# Editing a nanobody against a viral glycosyltransferase

The target is a glycosyltransferase from a viral metagenome, possibly a single domain of it: MNITIGIMSHEPGELLERCLKSLIDIDAGVPYELKLQLTPGTNPENWNRLFAKCNGDLVCMLEDDTAALRPMWLKSLVDTMLRFPDCGLVMPVETKDGIRPDPGFVPWLNKTSQVIQTFGFCNLIRKGIDLKADENLTYFVDIDLAYQIQQANWKCYCNGHVQMLHGATQGRLSNASDIIEKQREDREYLAKKWSLQDAQA

The starting nanobody, numbered sequentially along the chain like the target: EVQLVESGGGLVQAGGSLRLFCAASGFTVSSYAMAWLRQAPGKRREWVALILRAGVTFYADSVKDRFTISRDNAKNTVSLQMNSLKPEDTAIYFCARGDKGGGALWGQGTQVTVSS

Modelled complex:
């Protein structure tokens, strides 16, 4: 079974260096091919380019603000994929300080759980699933991909025994009115795409 | 002022070699990740080579074993040695400095044309 780690970055920087150094310094526990996508472009465009050039049977898609923390992290995710034959995607839990899990992941700690929505910072995915990041989206690309996996009759899991550092990018973008409006538009788009029933008109 | 200026582009026959240079001013190249990217006509910009602060290098598969990124700290430059050039290497080549909280920086680019 061949494994690829793919890393997306819109621009090289300190977080990408941290990500790459962590892969050099921390034994993933399995051999892997490394692919980089370091071009300017939208998130879904770069996701699609990267995914297409990853040659493994399993592809670990990493955001550049993620870092490995413990030996055997990738082996543990691969073992989840092998233990659950219906697993199309497995993710670890996030920590922002390398010590404590993010509060939003506490329900999944120290166990392996099926999940309906995923976070895109670190996803081990079966390459054979016909996936395409939706280029109409700026935000919630990870949620859209999780629904595509489930539409293809695969399941998503969280392996709460694995933690990865996910450093927040310092960004004025998180509070800009353009970001808030685009997030609202993308949320409405996703609800329509996946027929998620909300308020009636 | 913080600047990146690429040079060394030109016309070369397939199988030939060319060396690109990126002169940095206003900052020290060894303090940042530095990269080369390229954009061919009608195609999206793609990365070519990366050198980290510690000197570790990474290359796109299409150029691995043919191109070499390096830096000269005394001259404050980054270079790209390009060997065994192919027509598909024809592009505008850009030097880039990685983001360290002050924003990423790109140069204006230098044209490389590889004739068959």
């Amino acid at each position: 079974m061949n494994i690829t780690i793919g890393i997306m970055s819109h621009e090289p920087g300190e977080l990408l260096e941290r990500c790459l150094k962590s892969l050099i310094d921390i034994d993933a526990g399995v051999p892997y091919e490394l692919k980089l996508q370091l071009t300017p472009g939208t998130n879904p465009e770069n996701w699609n380019r990267l995914f297409a050039k990853c040659n493994g049977d399993l592809v670990c898609m990493l955001e550049d603000d993620t870092a490995a923390l413990r030996p055997m992290w990738l082996k543990s995710l691969v073992d989840t994929m092998l233990r659950f034959p219906d697993c199309g995607l497995v993710m670890p839990v996030e920590t922002k300080d390398g010590i404590r899990p993010d509060p939003g992941f506490v329900p999944w700690l120290n166990k392996t759980s099926q999940v309906i929505q995923t976070f895109g910072f670190c996803n081990l995915i079966r390459k054979g699933i016909d996936l395409k990041a939706d280029e109409n989206l700026t935000y919630f690309v990870d949620i859209d991909l999780a629904y595509q996996i489930q539409q293809a009759n695969w399941k998503c899991y969280c392996n709460g025994h694995v933690q990865m550092l996910h450093g927040a990018t310092q960004g004025r973008l998180s509070n800009a009115s353009d970001i808030i409006e685009k997030q609202r538009e993308d949320r409405e788009y996703l609800a329509k795409k996946w027929s998620l029933q909300d308020a009636q008109a | 002022e913080v600047q990146l200026v690429e040079s060394g582009g030109g016309l070369v026959q397939a199988g030939g070699s060319l060396r690109l240079f990126c002169a940095a001013s206003g900052f020290t190249v060894s303090s940042y990740a530095m990269a080369w990217l390229r954009q061919a006509p009608g195609k999206r910009r793609e990365w070519v080579a990366l050198i980290l602060r510690a000197g570790v290098t990474f290359y796109a598969d299409s150029v691995k074993d043919r191109f070499t990124i390096s830096r000269d700290n005394a001259k404050n430059t980054v270079s790209l040695q390009m060997n065994s050039l192919k027509p598909e290497d024809t592009a505008i080549y850009f030097c880039a400095r990685g983001d360290k909280g002050g924003g990423a920086l790109w140069g204006q680019g230098t044209q490389v044309t590889v004739s068959s």

All structures and binding outcomes here are computed predictions, not measurements.

## Mutant 1: L50N, F58Y and D99E

Here is the prediction for L50N and F58Y in CDR2, with D99E in CDR3: binding is down. Neither this mutant nor the starting design settles into a reliable pose, so contacts cannot explain the drop. The starting design remains the reference, the best so far and the base for the next edit.

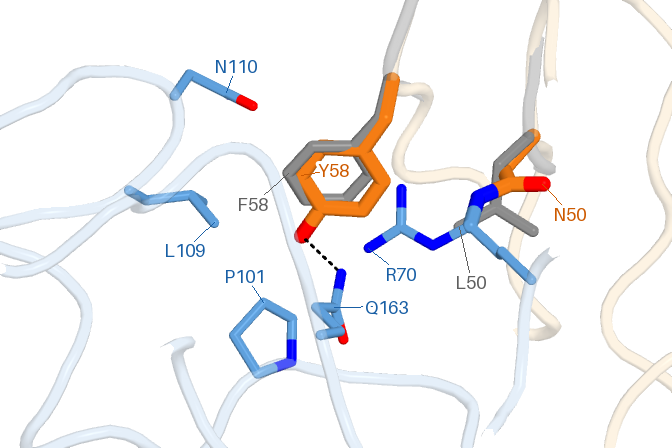
L50N and F58Y near target R70, P101, L109, N110 and Q163, with the old binder overlaid on the new pose, old side chains gray, new ones orange and target residues blue. Dashes in these pictures mark polar contacts in a single prediction; the discussion ignores those that don't recur across predictions.

## Mutant 2: L52K

Predicted binding verdict, L52K in CDR2: worsened. A hydrophobic side chain becomes a charged one, but the placement is still too uncertain to say why that hurts. L52 stays.

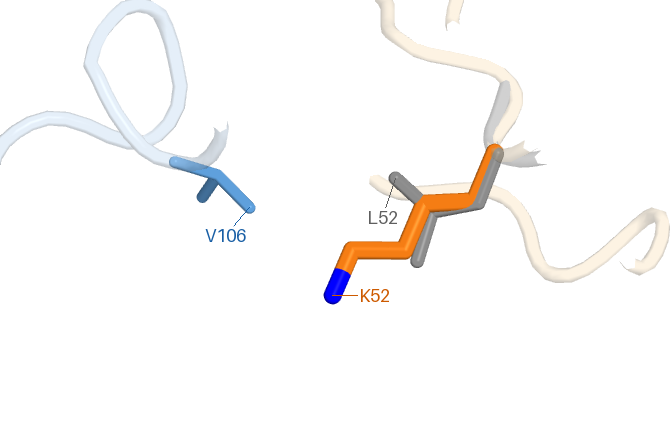
L52K near target V106, with the old binder overlaid on the new pose.

## Mutant 3: G102K

Adding G102K to CDR3 is expected to make binding tighter. The nanobody now takes a defined pose, although K102 has no consistent contact with the target. The benefit may be indirect, since replacing glycine limits the shapes a loop can adopt. This mutant becomes the reference.

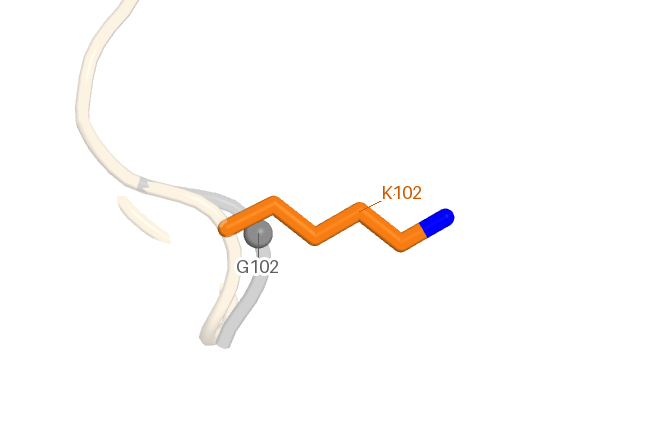
G102K, with no target residue close enough to be drawn.

## Mutant 4: R53Y

Against the reference, R53Y in CDR2 is predicted to give a far poorer binder. R53 forms salt bridges with target E14 and E17, and it also rests against E17 and hydrogen-bonds to it through the backbone. With tyrosine, the pose becomes unreliable. A bulky, rigid ring may fit badly on this acidic stretch of helix. R53 stays.

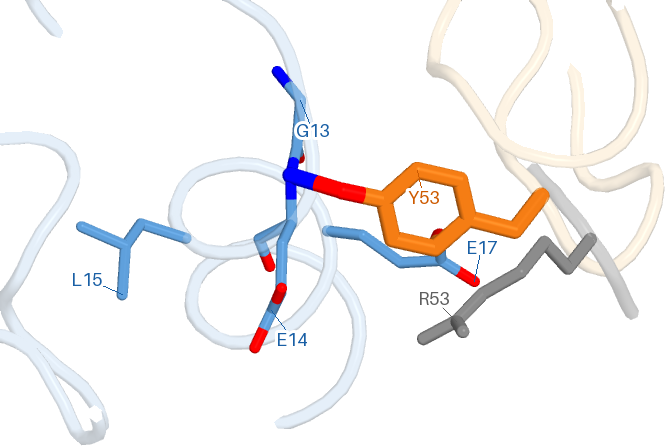
R53Y beside target G13, E14, L15 and E17.

## Mutant 5: A33L, D99E and K102S

For A33L in CDR1, with D99E and K102S in CDR3, the computed call is that binding is sharply up. A33 only grazes target E17, whereas the longer leucine lies firmly against it. D99 sits close to the like charge of target E11. E99 avoids that pairing and keeps a backbone hydrogen bond with target P12, though not the one with E14. S102 brushes target E11, and the binder's L50 now meets target L38.

Fuller packing and less repulsion are both plausible causes, but the credit cannot be divided. All three edits enter the reference.

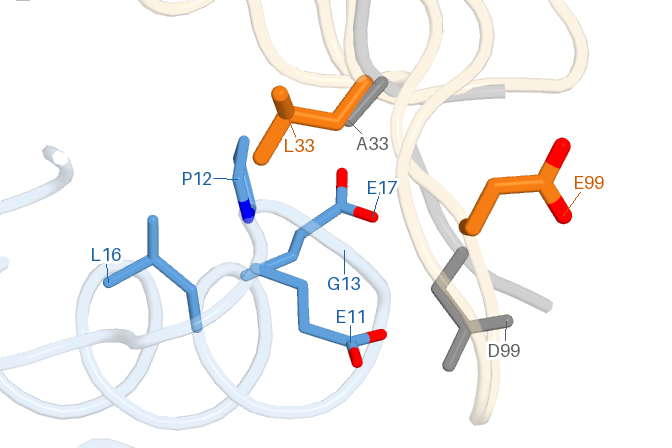
A33L and D99E among target E11, P12, G13, L16 and E17.

## Mutant 6: G101H

Modelled binding verdict, G101H in CDR3: about steady. The glycine has no lasting contact, and histidine only skims target G13, E14 and L15. The binder's R44 gains a salt bridge with target E45, while its E99 loses the backbone bond with target P12. These changes may cancel out. The reference keeps G101.

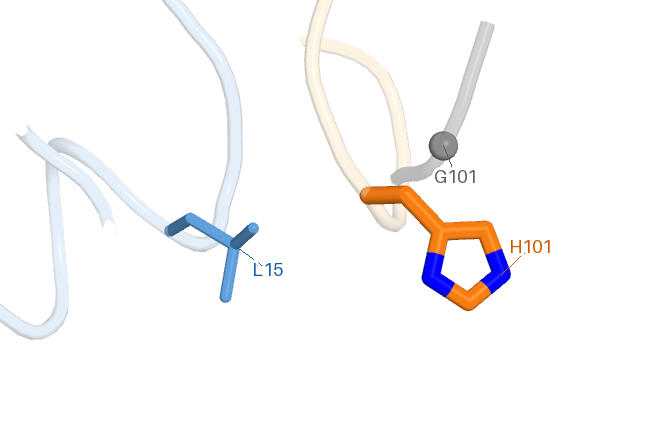
G101H beside target L15, with the old binder overlaid on the new pose.

## Mutant 7: L33A, V56I and S102G

Adding L33A in CDR1, V56I in CDR2 and S102G in CDR3 is predicted to make binding much weaker. Alanine gives up most of the contact with target E17. I56 leans on target I24 just as valine does, and G102 lightly touches target E11 and R172.

The binder's A35 reaches target P12 and its R44 pairs with target E45, but the L50 contact and the E99 backbone bond from mutant 5 are gone. Thinner packing and a looser CDR3 could both contribute. None of these edits is kept.

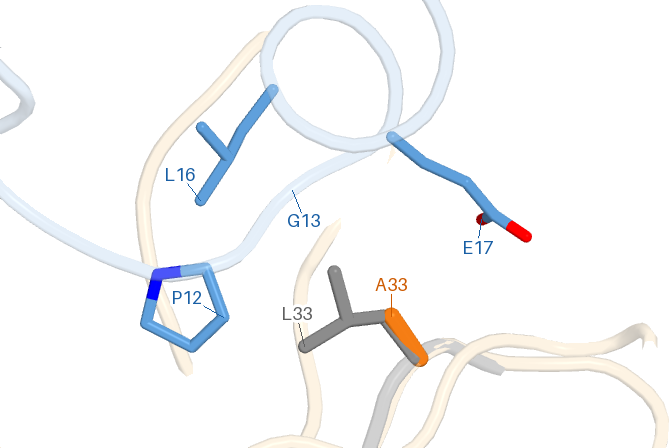
L33A near target P12, G13, L16 and E17.

## Mutant 8: L52D

L52D in CDR2 is expected to leave the nanobody a far poorer binder than the reference. L52 nestles against target E17 and L20, and with aspartate no dependable pose remains. The edit probably both removes hydrophobic contact and sets a negative charge beside E17. Lysine also fared worse here, which suggests a need for a nonpolar side chain. L52 stays.

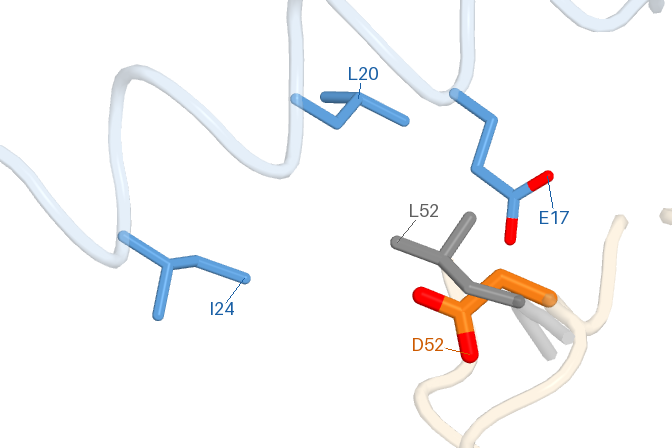
L52D facing target E17, L20 and I24.

## Mutant 9: V56R

The prediction for V56R in CDR2 is that binding is up. Both residues lie against target I24, which arginine can do with the hydrocarbon part of its side chain. Elsewhere, the binder's R44 bridges to target E45 and its E99 hydrogen-bonds to the backbone of target L15.

The local contact does not explain the gain, and the same salt bridge appears in mutants 6 and 7 without improvement. R56 joins the reference.

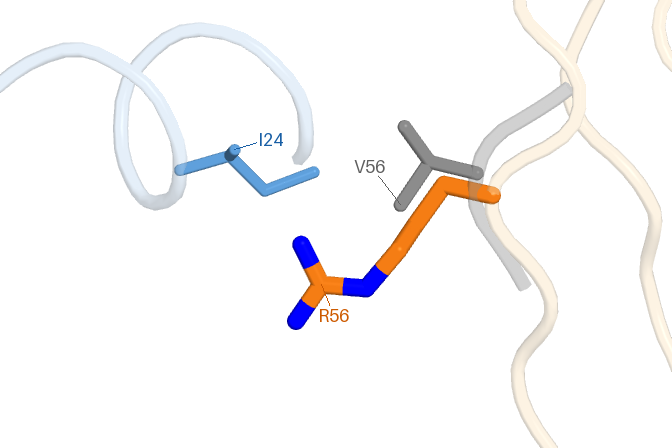
V56R against target I24.

## Mutant 10: G98S

Computed binding verdict, G98S in CDR3: greatly improved. Glycine makes only glancing contact with target P12 and G13, while serine sits snugly against G13 and E14. The binder's L33 and A35 close onto target P12, and its R44 onto target T39. In exchange, its L50 leaves target L38, and its E99 loses contact with target E11 and the backbone bond with P12.

A small side chain probably fills a gap and steadies CDR3 where the target's loop enters a helix. S98 is carried forward.

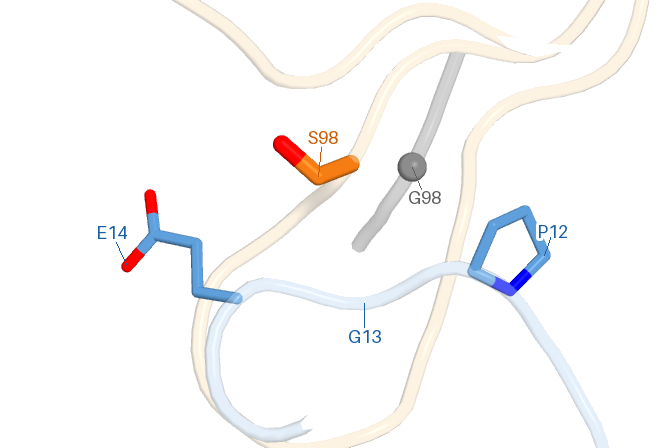
G98S beside target P12, G13 and E14.

## Mutant 11: R53L, R97Q and S102G

Adding R53L in CDR2, with R97Q and S102G in CDR3, is predicted to weaken binding severely. In the reference, R53 holds target E17 by a salt bridge and a backbone hydrogen bond, R97 grazes target P12, and S102 brushes several target residues, including E11 and R172. The mutant has no trustworthy pose. Leucine offers E17 no polar side chain and glycine may loosen the loop, but no single edit can be blamed. The reference stands.

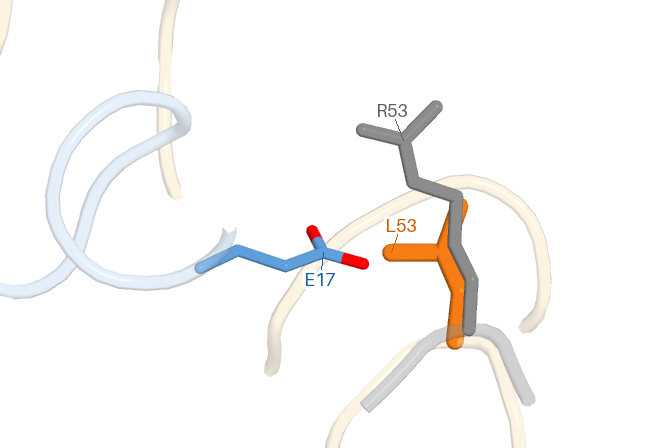
R53L beside target E17.

## Mutant 12: E99H, S102Q and G103L

Against the reference, E99H, S102Q and G103L, all in CDR3, are predicted to give a much poorer binder. H99 loses the backbone bond that E99 makes with target E14, and Q102, like serine, makes only light contacts. Where G103 merely skims the target, L103 presses on target E11 and P12 and forms a backbone bond with P12.

The binder's D61 gains packing with target K35, but its L33 and A35 lose target P12 and its R44 loses target T39. The bulkier loop may displace better contacts than it adds. The edits are dropped.

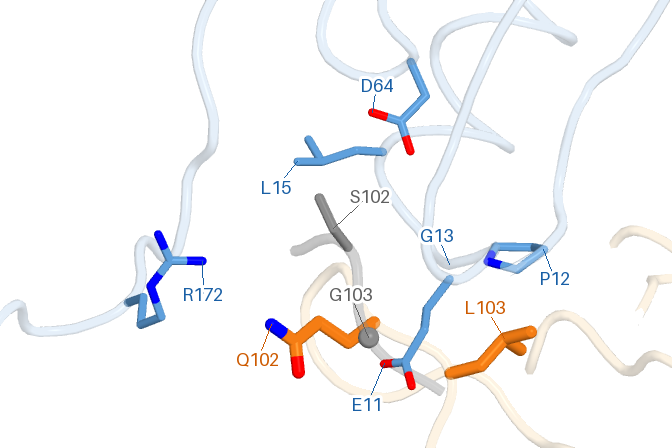
S102Q and G103L near target E11, P12, G13, L15, D64 and R172.

## Mutant 13: L33A, R56I and S102G

For L33A in CDR1, R56I in CDR2 and S102G in CDR3, the modelled call is that binding is far down. In the reference, L33 spans target P12 and E17, R56 covers target I24, and S102 skirts target E11. The mutant can no longer be placed with confidence. These are the same three residues introduced in mutant 7, so S98 evidently does not rescue the combination. The reference is unchanged.

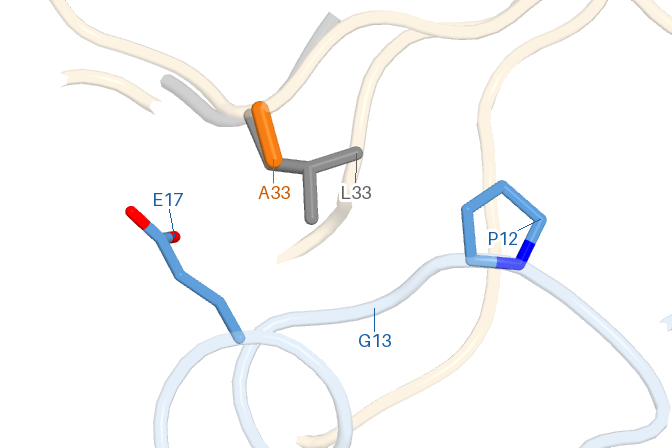
L33A near target P12, G13 and E17.

## Mutant 14: R53S

Predicted binding verdict, R53S in CDR2: essentially steady. Serine gives up the salt bridge and packing with target E17, but keeps the backbone hydrogen bond and adds one from its hydroxyl. The binder's L33 also gains a backbone hydrogen bond to E17. Positive charge therefore seems dispensable if a well-fitting polar group remains, something neither tyrosine nor leucine is likely to supply. The reference keeps R53.

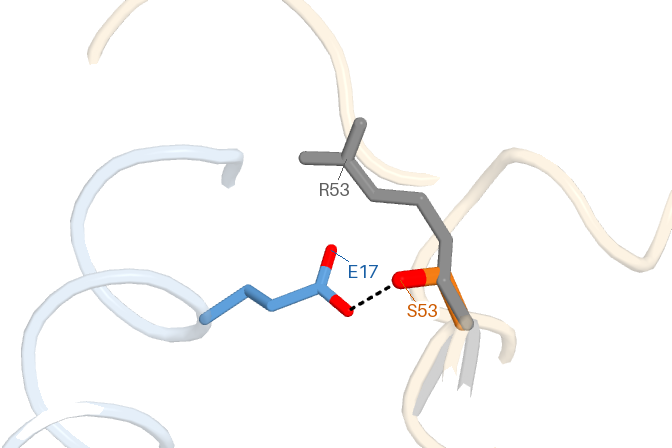
R53S beside target E17.

## Mutant 15: L33S, R56T and G103E

Adding L33S in CDR1, R56T in CDR2 and G103E in CDR3 is expected to make binding much weaker. Shorter polar side chains replace those resting on target P12, E17 and I24, and a glutamate replaces a glycine that skims target E11. No reliable pose survives. Lost packing and charge repulsion are both possible reasons, and the edits are discarded.

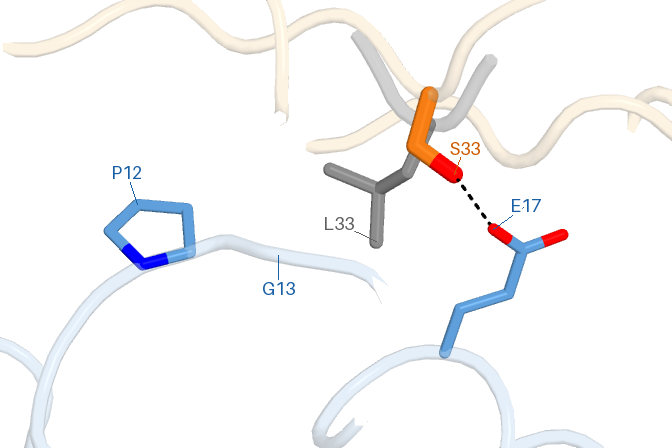
L33S near target P12, G13 and E17.

## The final design

Mutant 10 is the best overall, with a confidently modelled interface and far better predicted binding than the start. It carries A33L, V56R, G98S, D99E and G102S.

Its sequence: EVQLVESGGGLVQAGGSLRLFCAASGFTVSSYLMAWLRQAPGKRREWVALILRAGRTFYADSVKDRFTISRDNAKNTVSLQMNSLKPEDTAIYFCARSEKGSGALWGQGTQVTVSS

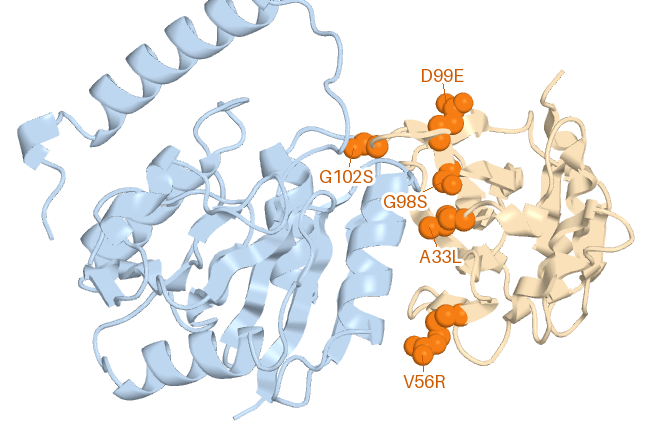
The whole final complex, with the target pale blue, the binder pale orange and side chains that differ from the start as orange spheres.

## What this target wants

The predictions favor a close fit around target E11 to E17. On the binder, that means leucine at 33 to span target P12 and E17, serine at 98, and a compact CDR3 whose E99 and G101 bond to the target's backbone. Binder position 53 suits a hydrogen-bond partner for target E17, either arginine or serine.

The modelled interface also rests on nonpolar contacts from binder L52, F58 and the stem of R56 across target L20, I24 and L34. Framework residues, untested by any edit, complete it. Binder L37 and W47 meet target L38, binder W106 meets target E11 and P12, and binder R44 and D61 form salt bridges with target E45 and K35.

The predictions disfavor either charge at binder position 52, tyrosine at 53 and glycine at 98. With less certainty, because the edits mostly come in groups, they also disfavor shrinking 33, restoring glycine at 102 and enlarging 103.